# Antibody Fv designs against the ribonuclease P protein component

The target is the ribonuclease P protein component from Gammaproteobacteria: MSAQTYGKTLRLLSPGDFKQVFDKATFRAPHQHFMLLACSNGLEHPRLGLVISKKNVRHAVNRNRIKRQVREYFRLHQQELPAIDCIFLARRGLDQVDSPTLVKQLQAQFKRLSKKALRDNP

The starting Fv, numbered sequentially along each chain: VH: QVQLQQSGAELMNPGASVKISCKSTGYNITDYFIEWVKQRPGHGLEWMGEIKEIYGWLNHNEKFKGKAIFTADASSNTAYMELSSLTSEDSAVYYCARRHTPGGILFEYWGQGTLVTVSA VL: DVLMTQTPLSLPVSLGDQASISCRSSQTLLHTNGENFFEWYLQKPGQSPKLLIYKGSTRYSGVPDRVSGSGSGTDFTLKISRVEAEDLGVYYCFQGLHWGHTFGGGTKLEIK

Computed backbone of the complex, before any changes:
Amino acid sequence: MSAQTYGKTLRLLSPGDFKQVFDKATFRAPHQHFMLLACSNGLEHPRLGLVISKKNVRHAVNRNRIKRQVREYFRLHQQELPAIDCIFLARRGLDQVDSPTLVKQLQAQFKRLSKKALRDNP
Amino acid sequence: QVQLQQSGAELMNPGASVKISCKSTGYNITDYFIEWVKQRPGHGLEWMGEIKEIYGWLNHNEKFKGKAIFTADASSNTAYMELSSLTSEDSAVYYCARRHTPGGILFEYWGQGTLVTVSA
Amino acid sequence: DVLMTQTPLSLPVSLGDQASISCRSSQTLLHTNGENFFEWYLQKPGQSPKLLIYKGSTRYSGVPDRVSGSGSGTDFTLKISRVEAEDLGVYYCFQGLHWGHTFGGGTKLEIK
């Protein structure tokens, strides 16, 4: 995916997974249109969860488009991330960001998140 | 000295809608997980769902999707649950509760309950 | 949905007795972080529920030492070493790990 699969093992699946990150979000990377929250997970790979509410992205077609874009970015770049559980939180205006711009923003914010995680956890 | 004060008892007609309020004193209610719980007379507790408004988090018991809508408002420091298409099975006491675990320490507060009675 | 099965449904006791209440979950409640997303609540007559135990075994503030929780994963137990009048009421277990959080059906602790 070339050989990079996005399966259940790379997802935050349960409310407990999300609440763990919310409670212990040691690493944060805010942006105008979204936020990344993360904590170390004790696994051998990163995981991703998405919170894209109707409050912030009104139409389902846009919520689904953004979910696909963020998951695709994560799938392709998972090898560049430390072992963290990460939540992508949508903010207002995210549905108006075009795909090339969102990819650039994801790259910048995931790099910031990774630097913070590596600094605090060798 | 955190308190959750719920709105008063409601007597409702079948098919109507009701909106129950849960007002927080002390802390900003939108920053917390607010739980909603149903208890019919002579029955146990039934979890309905939860909201953490600041993160846009919603988690519903599937039974109550389409029946209950959860919201919260920072300016009034109040959480709300709206029940629609009321039937006699919606006659119950409804509780709101605050849950928060900063640094792994749980803080737990419950409202006093709101009785909803749906007439036959 | 996760099924939470409490036993017994009713537990008549004399004051001073030891009491034991069980709750079984249809799915594990042990998170990969090592914590159980499991709680015990007490509801006294005419009152809102009150938290007693969280994470399976941690006592909430103000809960006396005679009340303890144990277990992990799918099987959890609440014990009261010496029942007092303030312990009477209905005990509920609760899981908060999986979507559609669930309470157990309740166990009524009452005087014989």

All structures and effects described here were computed by a structure prediction model, not measured, and real binding may differ.

## Step 1: VH phenylalanine 107 to aspartate

VH Phe107, in CDR-H3, had no steady contact with the target. With aspartate in its place, predicted binding moved upward from that of the starting design, and the replacement was carried forward.

Asp107 made no steady contact either, so the contacts did not explain the gain. Trading an aromatic ring for a small, charged group may have acted indirectly, through the shape of the loop.

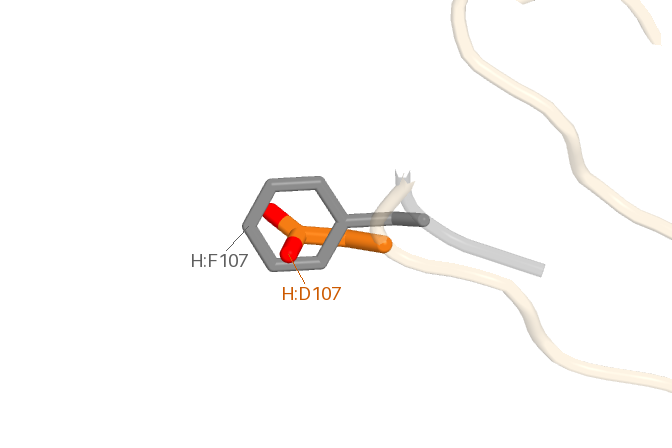
VH phenylalanine 107 to aspartate, with the old side chain gray and the new one orange; target residues, blue in these close-ups, are too distant to appear here. Dashes in these pictures mark polar contacts in a single prediction; the description keeps to bonds found in a majority of the models.

## Step 2: VH tryptophan 57 to isoleucine

VH Trp57, in CDR-H2, lay against the target's Pro15, Phe18, Phe22 and Val51. The isoleucine variant was predicted to bind far worse than the best design so far, and tryptophan stayed.

The model could no longer place the antibody on the target with confidence. Isoleucine is hydrophobic too, but it probably lacked the broad, flat surface needed to span this patch of helix and strand.

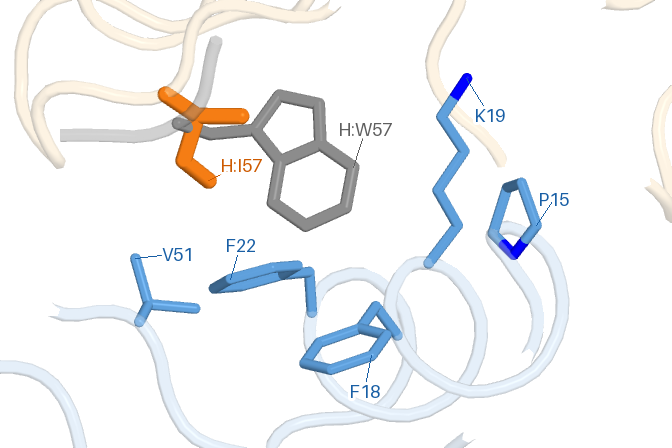
VH tryptophan 57 to isoleucine, with target Pro15, Phe18, Lys19, Phe22 and Val51.

## Step 3: VL leucine 97 to phenylalanine

VL Leu97, in CDR-L3, formed a backbone-to-backbone hydrogen bond with target Gly16. Phenylalanine left predicted binding essentially as it was and was not adopted.

Phe97 kept that bond, made another from its backbone to target Ser14, and rested against Ser14 and Gly16. Meanwhile, VL Asn33 lost its packing on target Gln20. These changes may have canceled out, or the position may contribute mainly through its backbone, which both residues share.

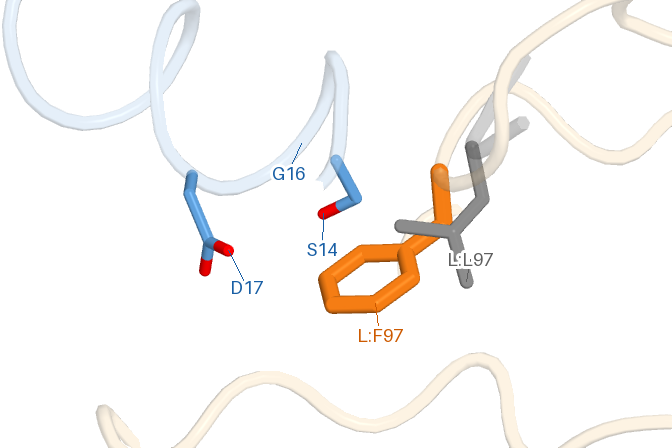
VL leucine 97 to phenylalanine, with target Ser14, Gly16 and Asp17.

## Step 4: VH glutamate 50 to phenylalanine

VH Glu50, in CDR-H2, formed a salt bridge with target Lys19. Judged against the best design so far, the phenylalanine variant's predicted hold was far looser, so it was discarded.

No reliable arrangement of the complex emerged. The replacement removed the lysine's negative partner and put a bulky ring in its place, and either the lost charge or crowding could have been responsible.

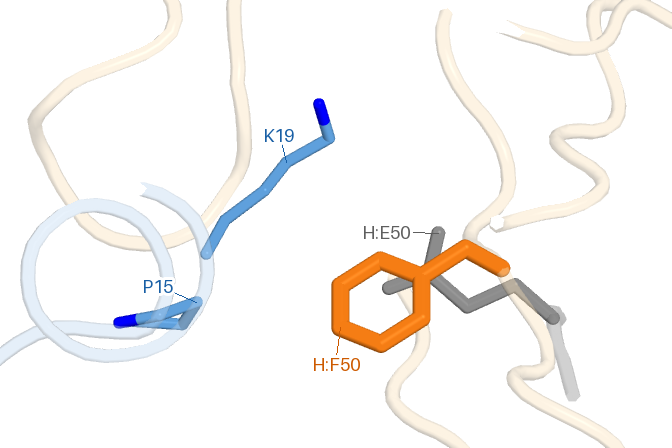
VH glutamate 50 to phenylalanine, with target Pro15 and Lys19.

## Step 5: VH phenylalanine 33 to methionine

VH Phe33, in CDR-H1, packed against Lys19 and Phe22 on the target helix. With methionine, the binder was predicted to grip the target better, and this became the best design so far.

Met33 touched the same residues, so no new partner accounted for the gain. Its flexible, nonpolar side chain may have fitted between the lysine's hydrocarbon stem and the target's ring more comfortably than a rigid ring could.

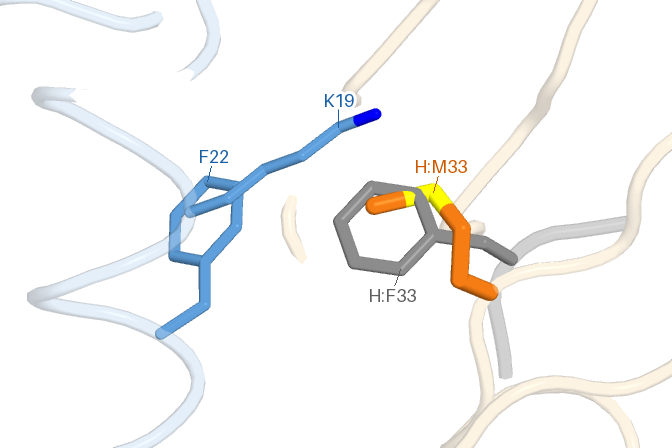
VH phenylalanine 33 to methionine, with target Lys19 and Phe22.

## Step 6: VH glutamate 35 to leucine

VH Glu35, in CDR-H1, only grazed target Lys19. With leucine, modelled binding moved neither up nor down to any clear degree, and glutamate was retained.

Leu35 had no lasting contact with the target. Unlike VH Glu50, this glutamate had formed no salt bridge with Lys19, which may be why its charge was dispensable.

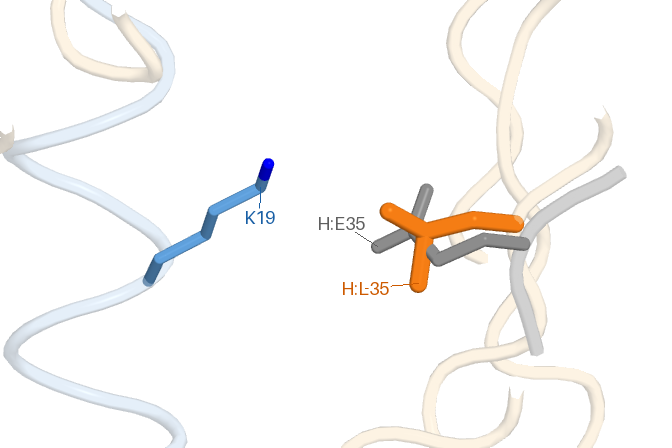
VH glutamate 35 to leucine, with target Lys19.

## Step 7: VH tyrosine 55 to phenylalanine

VH Tyr55, in CDR-H2, sat against the target's Phe22, Leu37 and Leu89. The phenylalanine variant was predicted to bind worse than the best design so far and was set aside.

Phe55 preserved all of that packing. The two residues differ only by tyrosine's hydroxyl, so that group probably contributed something, perhaps a polar interaction at the edge of the hydrophobic patch.

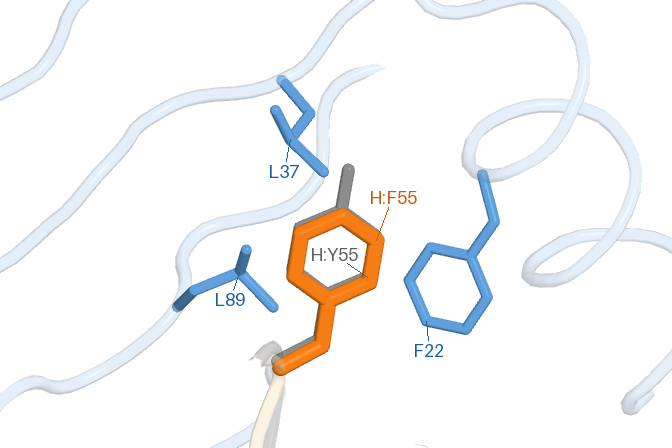
VH tyrosine 55 to phenylalanine, with target Phe22, Leu37 and Leu89.

## Step 8: VL tryptophan 99 to isoleucine

VL Trp99, in CDR-L3, hydrogen-bonded to the backbone of target Leu13 and packed against Ser14 and Pro15. Isoleucine weakened predicted binding and was not kept.

Ile99 touched only Pro15, and VL His31 also lost its packing on target Gly16. Tryptophan offers both a wide ring and an NH that can donate a hydrogen bond. Isoleucine has neither, which likely left this target loop less well held.

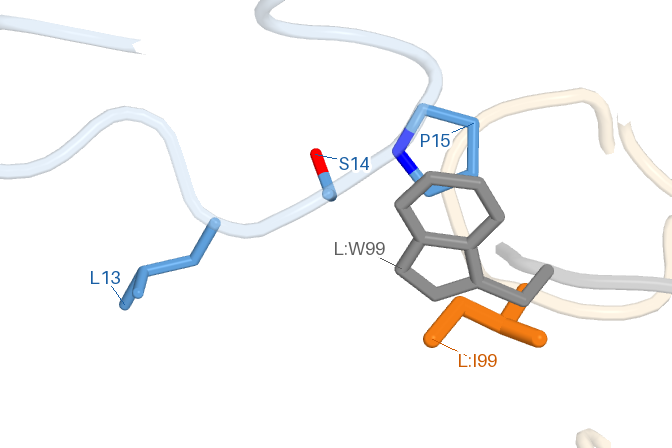
VL tryptophan 99 to isoleucine, with target Leu13, Ser14 and Pro15.

## Step 9: VL tryptophan 99 to leucine

The same VL Trp99, with its contacts to target Leu13, Ser14 and Pro15, was next replaced by leucine. This variant's computed hold was looser than that of the best design so far, and tryptophan remained.

Leu99 also reached only Pro15. VL His31 shifted its packing from target Gly16 to Gln20, and VL Leu97 gained packing on Gly16, without making up the loss. The similar results for two differently branched side chains suggested that the missing indole, with its area and hydrogen bond, was the cause.

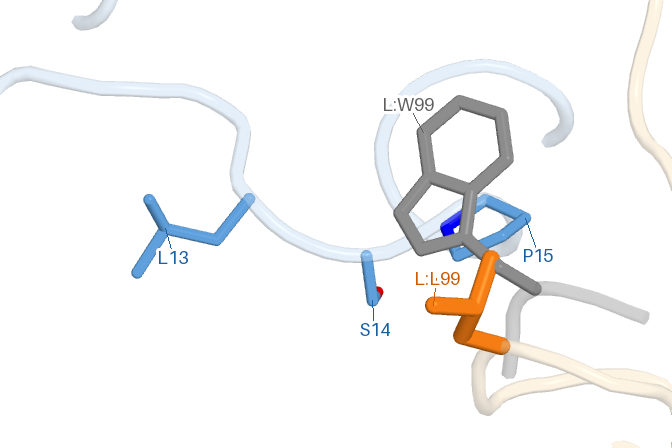
VL tryptophan 99 to leucine, with target Leu13, Ser14 and Pro15.

## Step 10: VH tyrosine 55 to leucine

VH Tyr55, still packed against target Phe22, Leu37 and Leu89, was this time changed to leucine. The binder was predicted to grip far worse than the best design so far, and the replacement was dropped.

Leu55 kept Phe22 and Leu89 but no longer reached Leu37, and VH Met33 lost its contact with target Phe22. Together with step 7, this suggested that both parts of tyrosine mattered: losing the hydroxyl was costly, and losing the ring as well was costlier still.

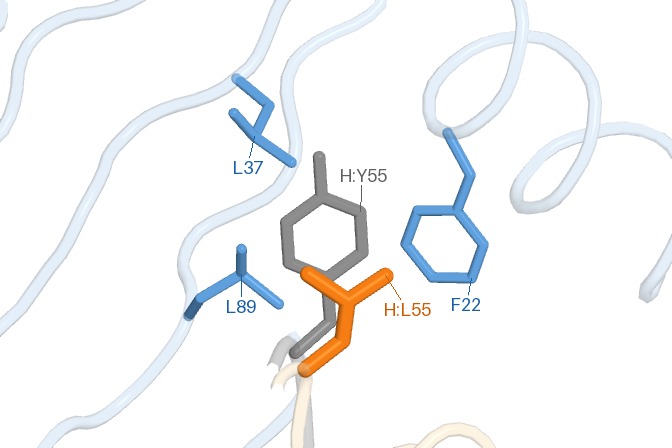
VH tyrosine 55 to leucine, with target Phe22, Leu37 and Leu89.

## Step 11: VH glutamate 53 to threonine

VH Glu53, in CDR-H2, made a salt bridge with Lys55 in a target loop. With threonine, predicted binding moved sharply downward from the best design so far, so glutamate was kept.

Thr53, shorter and uncharged, made no steady target contact. VH Trp57 gained packing on target Lys19, and VL Trp99 on target Phe18, but these additions apparently could not substitute for the charge pair.

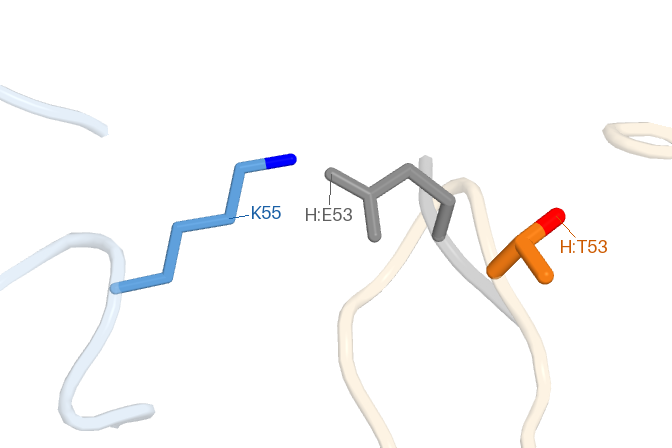
VH glutamate 53 to threonine, with target Lys55.

## Step 12: VL glycine 96 to phenylalanine

VL Gly96, in CDR-L3, lightly brushed target Gly16 and Lys19. The phenylalanine variant was predicted to bind better and became the best design so far.

Phe96 added only a glancing touch on target Pro15, too little to explain the gain. The ring may have filled space within the antibody, or replacing flexible glycine may have steadied the loop that carries VL Leu97 and Trp99.

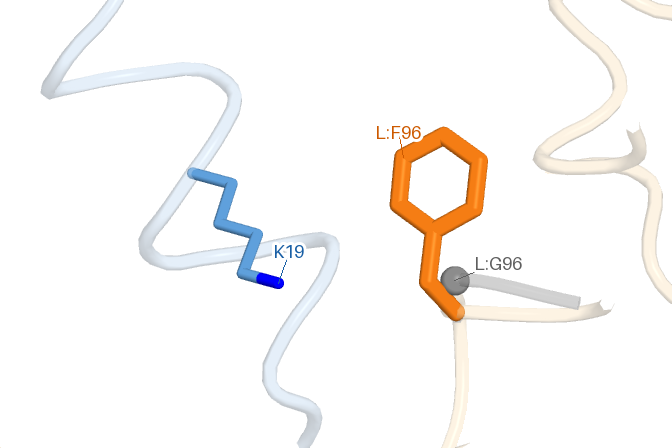
VL glycine 96 to phenylalanine, with target Lys19.

## Step 13: VL phenylalanine 37 to glycine

VL Phe37, in CDR-L1, rested on target Gly16. Replacing it with glycine weakened modelled binding, and the ring was retained.

VL Gly37 had no steady contact with the target. A glycine on a helix leaves the backbone exposed for a flat ring to approach closely, and removing that ring probably left a gap.

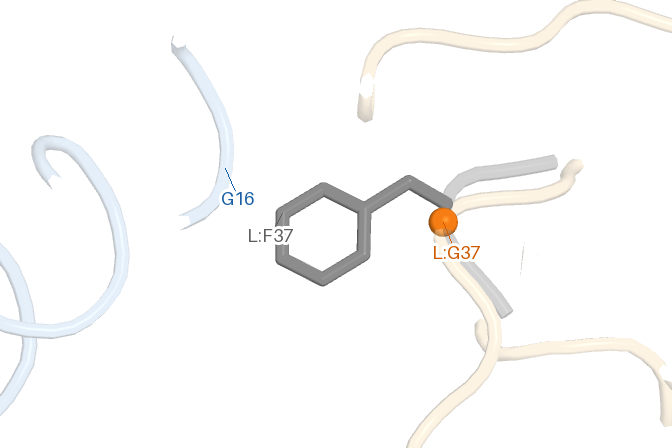
VL phenylalanine 37 to glycine, with target Gly16.

## Step 14: VL phenylalanine 96 to tyrosine

VL Phe96, introduced in step 12, made only faint contact with target Pro15, Gly16 and Lys19. Judged against the best design so far, the tyrosine variant's predicted hold was neither firmer nor looser, and phenylalanine stayed.

Tyr96 skimmed the same residues, while VL Leu97 lost a backbone hydrogen bond to target Ser14. Either ring seemed to serve here, with the hydroxyl bringing no net benefit.

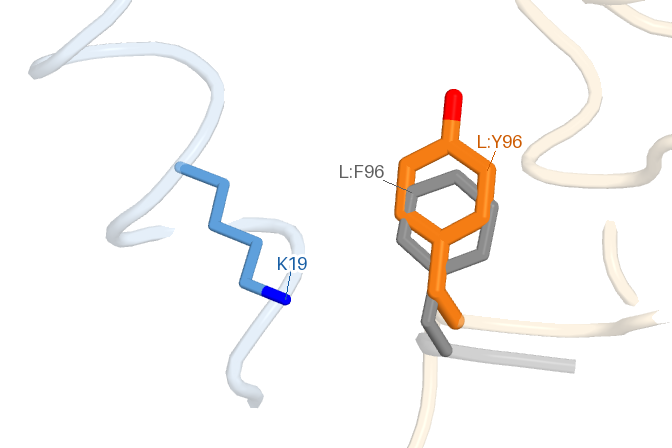
VL phenylalanine 96 to tyrosine, with target Lys19.

## Step 15: VH threonine 101 to histidine

VH Thr101, in CDR-H3, was only just in contact with target Asp23. With histidine, the binder was predicted to grip about the same, and the replacement was not carried forward.

His101 packed against Asp23 without forming a hydrogen bond or salt bridge. Simply adding surface against a charged residue seemed to be worth little.

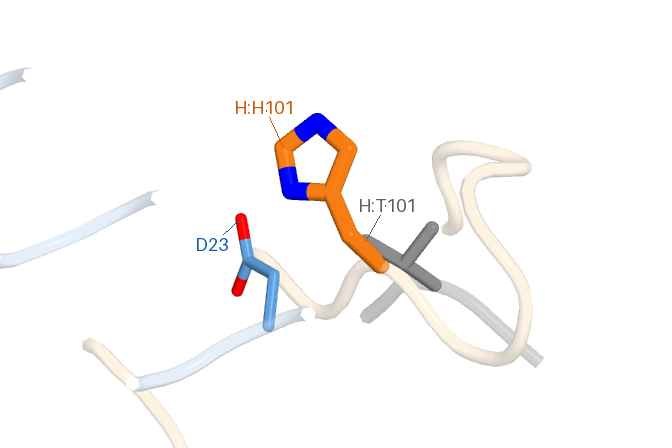
VH threonine 101 to histidine, with target Asp23.

## The resulting design

The best design overall combined VH phenylalanine 107 to aspartate, VH phenylalanine 33 to methionine and VL glycine 96 to phenylalanine. It was predicted to bind far better than the starting Fv, with a confidently modelled interface.

Its sequence was: VH: QVQLQQSGAELMNPGASVKISCKSTGYNITDYMIEWVKQRPGHGLEWMGEIKEIYGWLNHNEKFKGKAIFTADASSNTAYMELSSLTSEDSAVYYCARRHTPGGILDEYWGQGTLVTVSA VL: DVLMTQTPLSLPVSLGDQASISCRSSQTLLHTNGENFFEWYLQKPGQSPKLLIYKGSTRYSGVPDRVSGSGSGTDFTLKISRVEAEDLGVYYCFQFLHWGHTFGGGTKLEIK

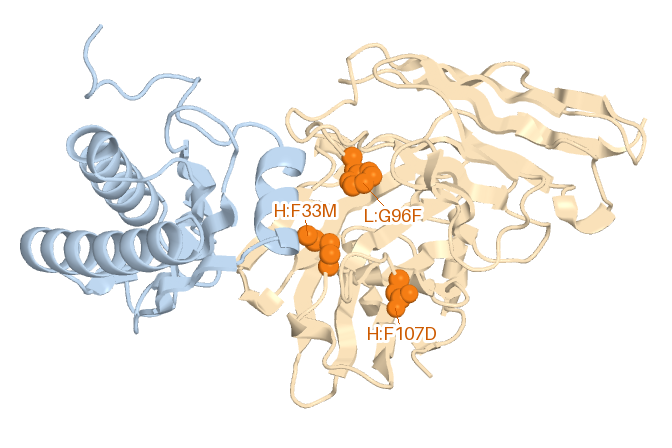
The whole final complex, with the target pale blue, the binder pale orange and the side chains that differ from the start as orange spheres.

## What this target wants from a binder

The predictions favored large aromatic residues over the target's helix and neighboring strands. VH Trp57 covered Pro15, Phe18, Phe22 and Val51, while VH Tyr55 covered Phe22, Leu37 and Leu89. In the final model, Tyr55 also hydrogen-bonded to target Arg28, a possible reason its hydroxyl mattered. Beside them, flexible methionine was preferred to phenylalanine at VH 33.

They also favored acidic partners for the target's lysines: VH Glu50 for Lys19 and VH Glu53 for Lys55. VL Glu35 paired with target Lys24 in the final model, though its contribution was untested.

Near the start of the helix, the predictions favored VL Trp99 against target Leu13 to Pro15 and VL Phe37 over Gly16, with the backbone of VL 97 supplying hydrogen bonds. An aromatic ring at VL 96 and aspartate at VH 107 helped with little or no direct contact. The changes to avoid, by these predictions, were shrinking the aromatics at VH 55, VH 57, VL 37 or VL 99 and removing either VH salt bridge.